Student: The target is a DUF1801 domain-containing protein from Xanthocytophaga.

Target sequence: MTVLDYIYEQPKELQPILLTLRHLILDSSPQVQEHFDGVPFYTYHRLFCYLNITKTHVTLGMCQGRNLSNEQGILTGNGKQVKHIVVKSLQTIPTTGIREILQEALLVNELHEETKKRKKRQKHSQN

Starting binder: SEENEEGLSPEEKIHHRMAIDLKKAIKEGPEAARAAFEKYRDEIENSPLPIEVEAAVLKAIIVLQ

Tutor: All structures and changes in binding discussed here come from computation, not measurement.

Student: How does F37M alter the way the binder recognises the target?

Tutor: Predicted recognition improves greatly. In the binder's second helix, F37 rests against target Q81, whereas M37 makes no lasting contact. Binder R41 also stops sitting near target R66, so the gain may come from a small rearrangement that eases repulsion between these positive charges. This candidate becomes the current lead.

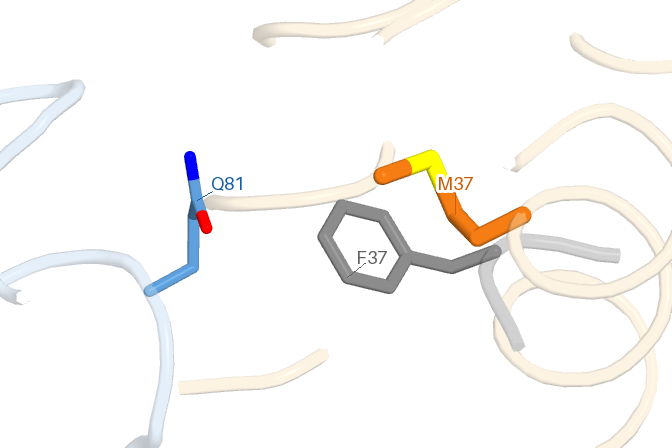
F37M beside target Q81, with the old side chain in gray, the new one in orange and target residues in blue. In every panel, a dashed line is a polar contact in that particular model; only those that persist from model to model count as bonds in the text.

Student: Would I51M likely compromise the binder's hold on the target?

Tutor: Yes, the predicted hold is much weaker. I51, in the third helix, lies against target H35 and F41. Methionine touches both too, and binder E54 even gains a hydrogen bond to the backbone of target L47, so the contacts don't explain the loss. Perhaps the stiffer, branched isoleucine fits better. I51 stays.

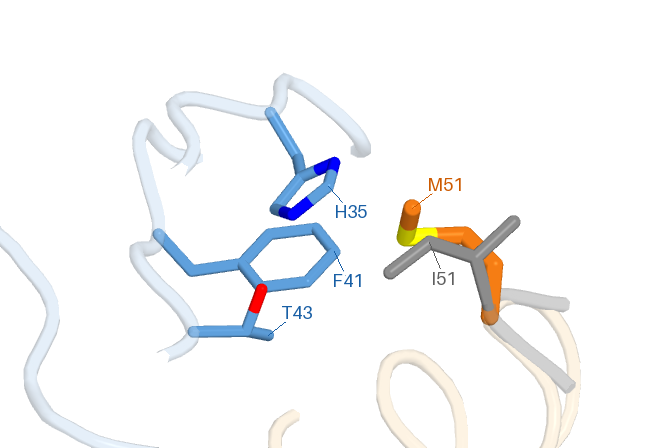
I51M with target H35, F41 and T43.

Student: What binding outcome is expected for L58F with Q65S, relative to the current lead?

Tutor: Binding is likely much impaired. In the lead, L58 on the third helix nestles against target F41, L47 and Y50, while Q65 at the binder's tip hydrogen-bonds to target Y50 and H84. The candidate cannot be placed reliably on the target. A bulkier ring might disturb the hydrophobic fit, and serine may be too short for those bonds, but their effects can't be separated. Neither is kept.

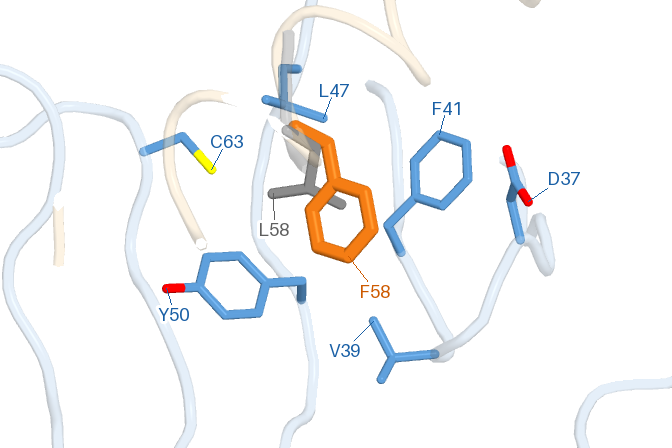
L58F among target D37, V39, F41, L47, Y50 and C63.

Student: Does N46Q with Q65H favour or disfavour binding?

Tutor: The pair disfavours predicted binding. N46, in the second helix, only grazes target K116, and glutamine merely brushes that residue and H112. H65 lies against target K80 and H84 but lacks the hydrogen bonds of Q65. Losing those is a plausible cause, though N46Q may contribute. The lead stands.

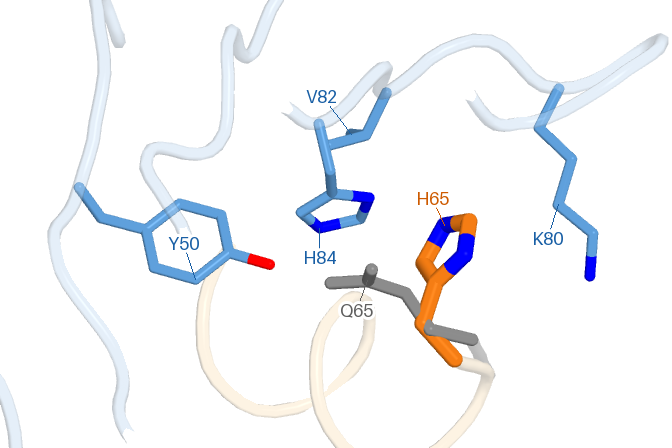
Q65H with target Y50, K80, V82 and H84.

Student: True or false: N46W with L58R would cost the binder some of its binding.

Tutor: True, much of the predicted binding is lost, and no dependable bound arrangement emerges. Tryptophan adds bulk at a position that hardly meets the target, while arginine brings a charge to the leucine's place against target F41, L47 and Y50. I suspect the charge, although this pair doesn't isolate it. Both are dropped.

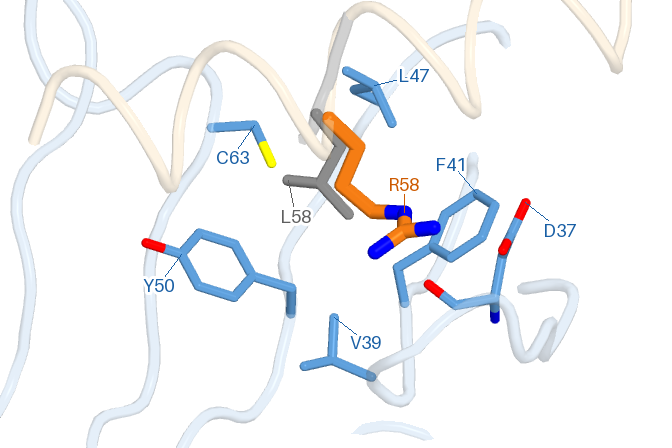
L58R, laid onto the earlier design's pose, with target D37, V39, F41, L47, Y50 and C63.

Student: How does L58K on its own alter recognition?

Tutor: Predicted recognition worsens sharply, and again the binder's placement is uncertain. This time position 58 alone is responsible. Burying a charged group means stripping away its water, and the hydrophobic patch that leucine covers probably offers little in return. L58 stays.

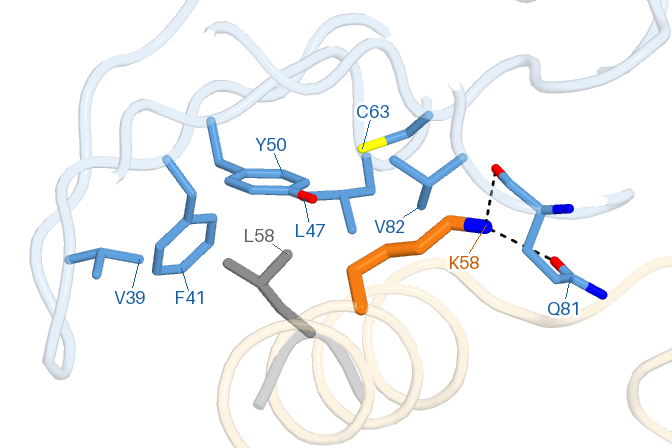
L58K among target V39, F41, L47, Y50, C63, Q81 and V82.

Student: Would P48E with E54M likely compromise the hold?

Tutor: Unlikely; the hold is predicted to tighten. P48, in the loop before the third helix, scarcely reaches target K116, whereas E48 forms a salt bridge with it, despite lying near the similarly charged E113. In the third helix, E54 rests on target L47, and M54 rests on both L47 and R46. Methionine plausibly suits the leucine and the arginine's hydrocarbon stem better than a charged glutamate does. Either mutation could supply the gain, and both join F37M in the current lead.

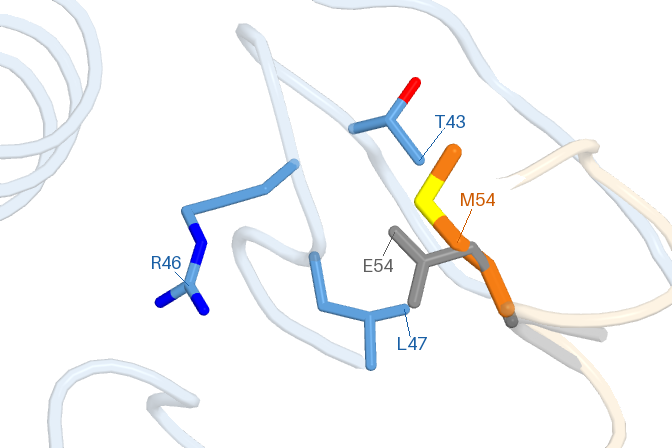
E54M with target T43, R46 and L47.

Student: Give the expected outcome of A33V with A35K against that lead.

Tutor: Binding is likely comparable. Both positions are in the second helix, and neither engages the target before or after, so the added bulk and charge presumably have nothing to act on. The alanines remain.

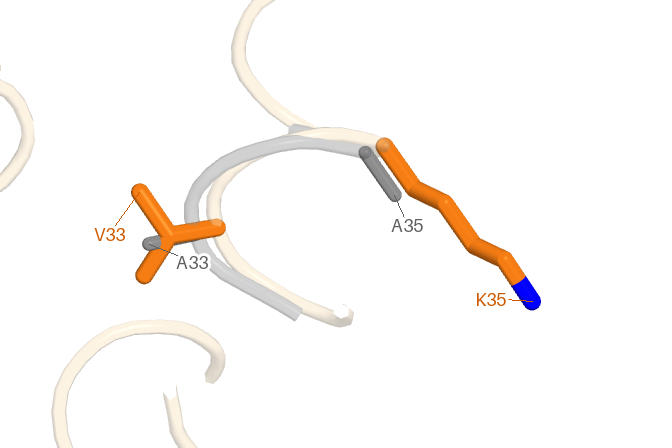
A33V and A35K, with no target residue close enough to be drawn.

Student: Comment on whether I62L favours or disfavours binding.

Tutor: It is predicted to do neither. I62, late in the third helix, leans on target Y50, and so does leucine. A hydrophobic side chain of the same size seems to serve equally well against that ring. With no clear gain, the lead keeps I62.

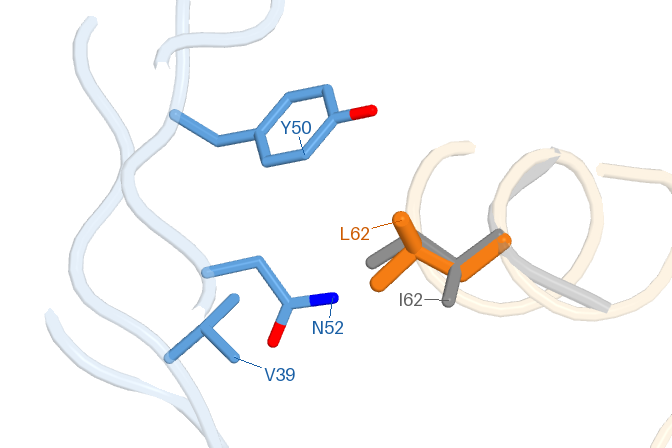
I62L with target V39, Y50 and N52.

Student: True or false: E31G would cost some binding.

Tutor: False; predicted binding is retained. Glycine can loosen a helix, but position 31, in the second helix, has no persistent contact with the target as either residue. The lead is unchanged.

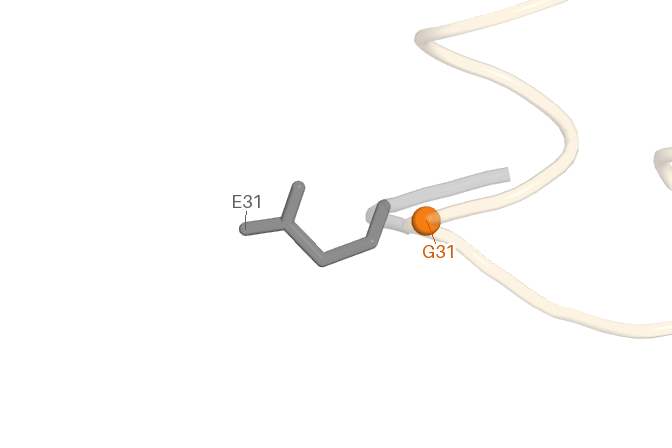
E31G, with no target residue near enough to appear.

Student: How do E45Y and K59R together alter recognition?

Tutor: Predicted recognition is far poorer. E45, in the second helix, forms a salt bridge with target R46, and lies against H112 with a backbone hydrogen bond to it. Tyrosine only skims R46, Q64, Q81 and H112. Binder I44 also loses its backbone hydrogen bond to target R46, and binder R41 again approaches target R66. New contacts from binder I61 to target Y50 and binder I62 to target V39 evidently don't compensate.

In the third helix, R59 keeps the lysine's salt bridge to target D37, though not its close packing. That makes E45Y the likelier culprit, but only by inference. Neither is carried forward.

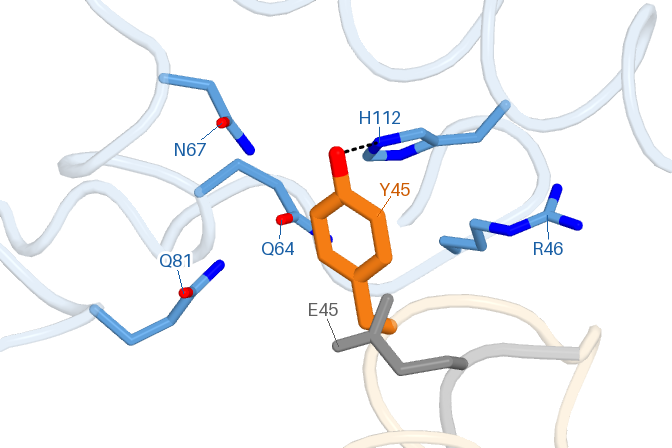
E45Y with target R46, Q64, N67, Q81 and H112.

Student: Would R41A likely compromise the hold?

Tutor: Unlikely; the predicted hold stays about the same. In the current lead, this second-helix arginine has no steady partner on the target, and neither does alanine. Its brush with target R66 is already absent, so there is presumably no repulsion left to remove. R41 remains.

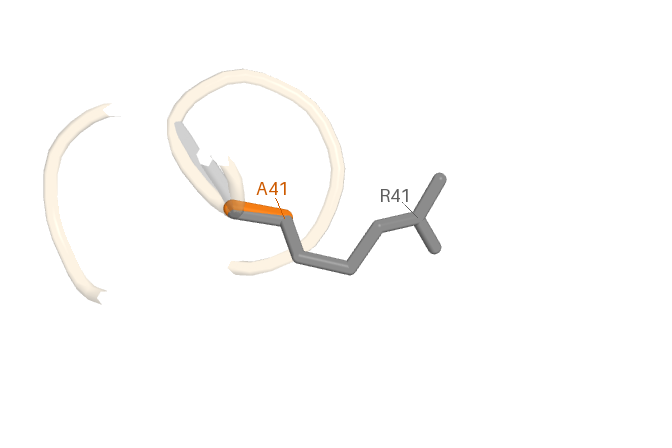
R41A, with no target residue within drawing range.

Student: What outcome is expected for K59N relative to the current lead?

Tutor: Likely comparable binding. K59 lies along target D37 and forms a salt bridge with it, while asparagine instead hydrogen-bonds to that residue's backbone. One polar link appears able to replace the other, so a positive charge seems optional here. The lead keeps K59.

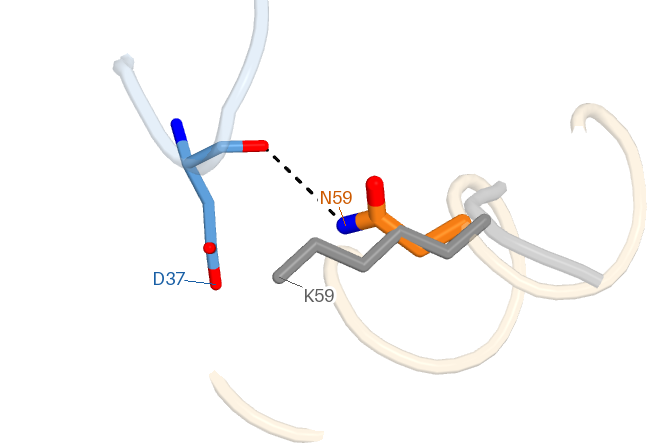
K59N beside target D37.

Student: Does I62K favour or disfavour binding?

Tutor: It strongly disfavours predicted binding. Lysine still lies against target Y50, so the contacts alone don't account for this. Since leucine is tolerated, a reasonable inference is that the position needs a hydrophobic side chain and that a charge there is costly. I62 stays.

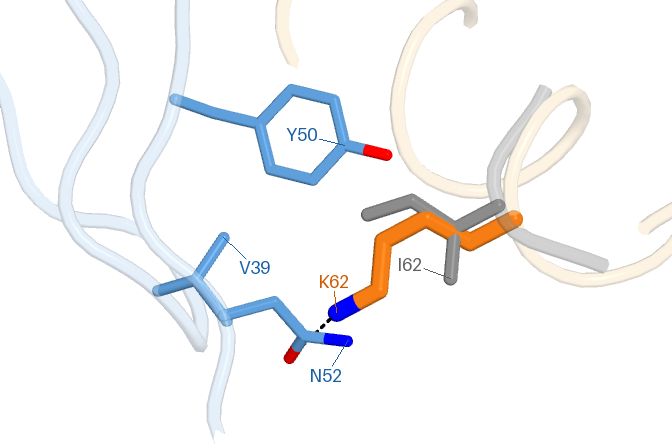
I62K with target V39, Y50 and N52.

Student: True or false: L58F with Q65V would cost some binding.

Tutor: True, the predicted loss is large. F58 keeps the leucine's contacts with target F41, L47 and Y50 and adds V39, but binder A55 comes away from target D37. Valine cannot make the side-chain hydrogen bond that Q65 has with target H84, and only brushes H84 and Y50. The ring may be nudging the helix, or the lost bond may matter more; both candidates containing F58 also replace Q65, so we can't tell. Both mutations are discarded.

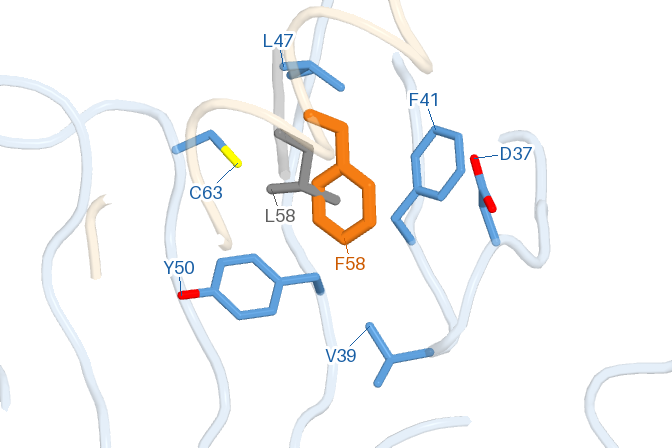
L58F surrounded by target D37, V39, F41, L47, Y50 and C63.

Student: How does combining R41A and K59N alter recognition?

Tutor: Predicted recognition is essentially unchanged, as with each alone. A41 stays clear of the target, and N59 again trades the salt bridge for a hydrogen bond to the backbone of target D37. Binder E45 gains a hydrogen bond to target H112, without evident benefit. The lead stands.

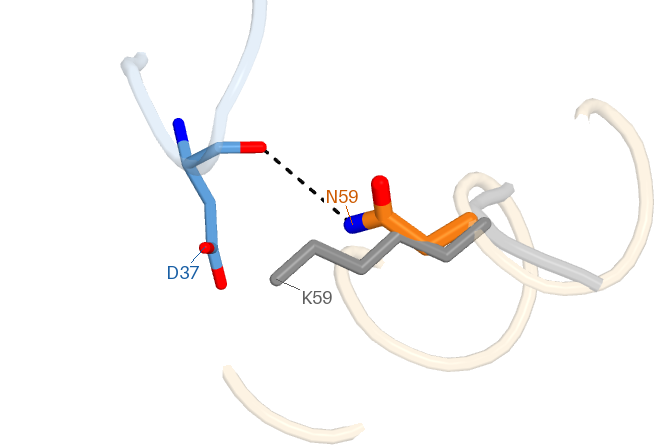
K59N, from the paired candidate, next to target D37.

Student: Would E31G with R41A likely compromise the hold?

Tutor: Unlikely; the hold is expected to stay much the same. Neither position keeps contact with the target before or after, which fits their lack of effect separately. Neither mutation is adopted.

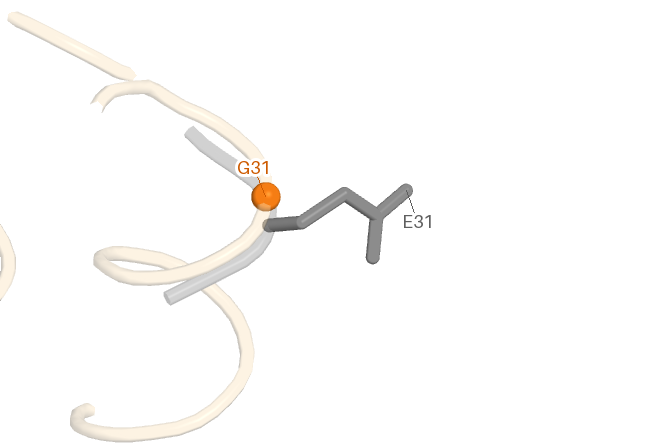
E31G, from the paired candidate, with no target residue close enough to show.

Student: Which design comes out best overall?

Tutor: The one carrying F37M, P48E and E54M. Its predicted binding is far better than the starting binder's, and its interface is modelled with confidence.

Final binder: SEENEEGLSPEEKIHHRMAIDLKKAIKEGPEAARAAMEKYRDEIENSELPIEVMAAVLKAIIVLQ

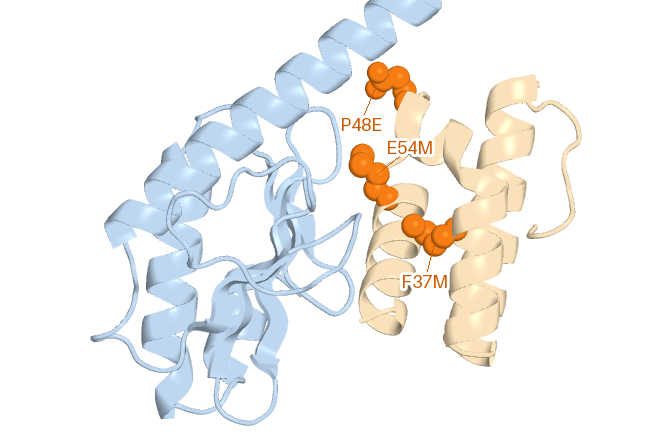
The whole final complex, with the target in pale blue, the binder in pale orange and side chains that differ from the start as orange spheres.

Student: So what does this target want from a binder?

Tutor: The predictions favour a hydrophobic face on the third helix: L58 against target F41, L47 and Y50, isoleucine rather than methionine at 51 against target H35, and isoleucine or leucine at 62 against target Y50. Binder M54, A55, V57 and I61 extend that face.

Around it, they favour polar partners: binder E45 for target R46, E48 for target K116, Q65 for target H84, and lysine or asparagine at 59 for target D37. Support for E45, E48, M54 and Q65 comes from paired mutations, so their individual worth is less certain. Methionine is preferred to phenylalanine at binder position 37, apparently through an indirect effect, while the substitutions at 31, 33, 35 and 41 make little difference.

The predictions argue against positive charge at binder positions 58 and 62 and, more tentatively, against phenylalanine at 58, giving up the polar links at 45 and 65, or bringing a positive side chain close to target R66.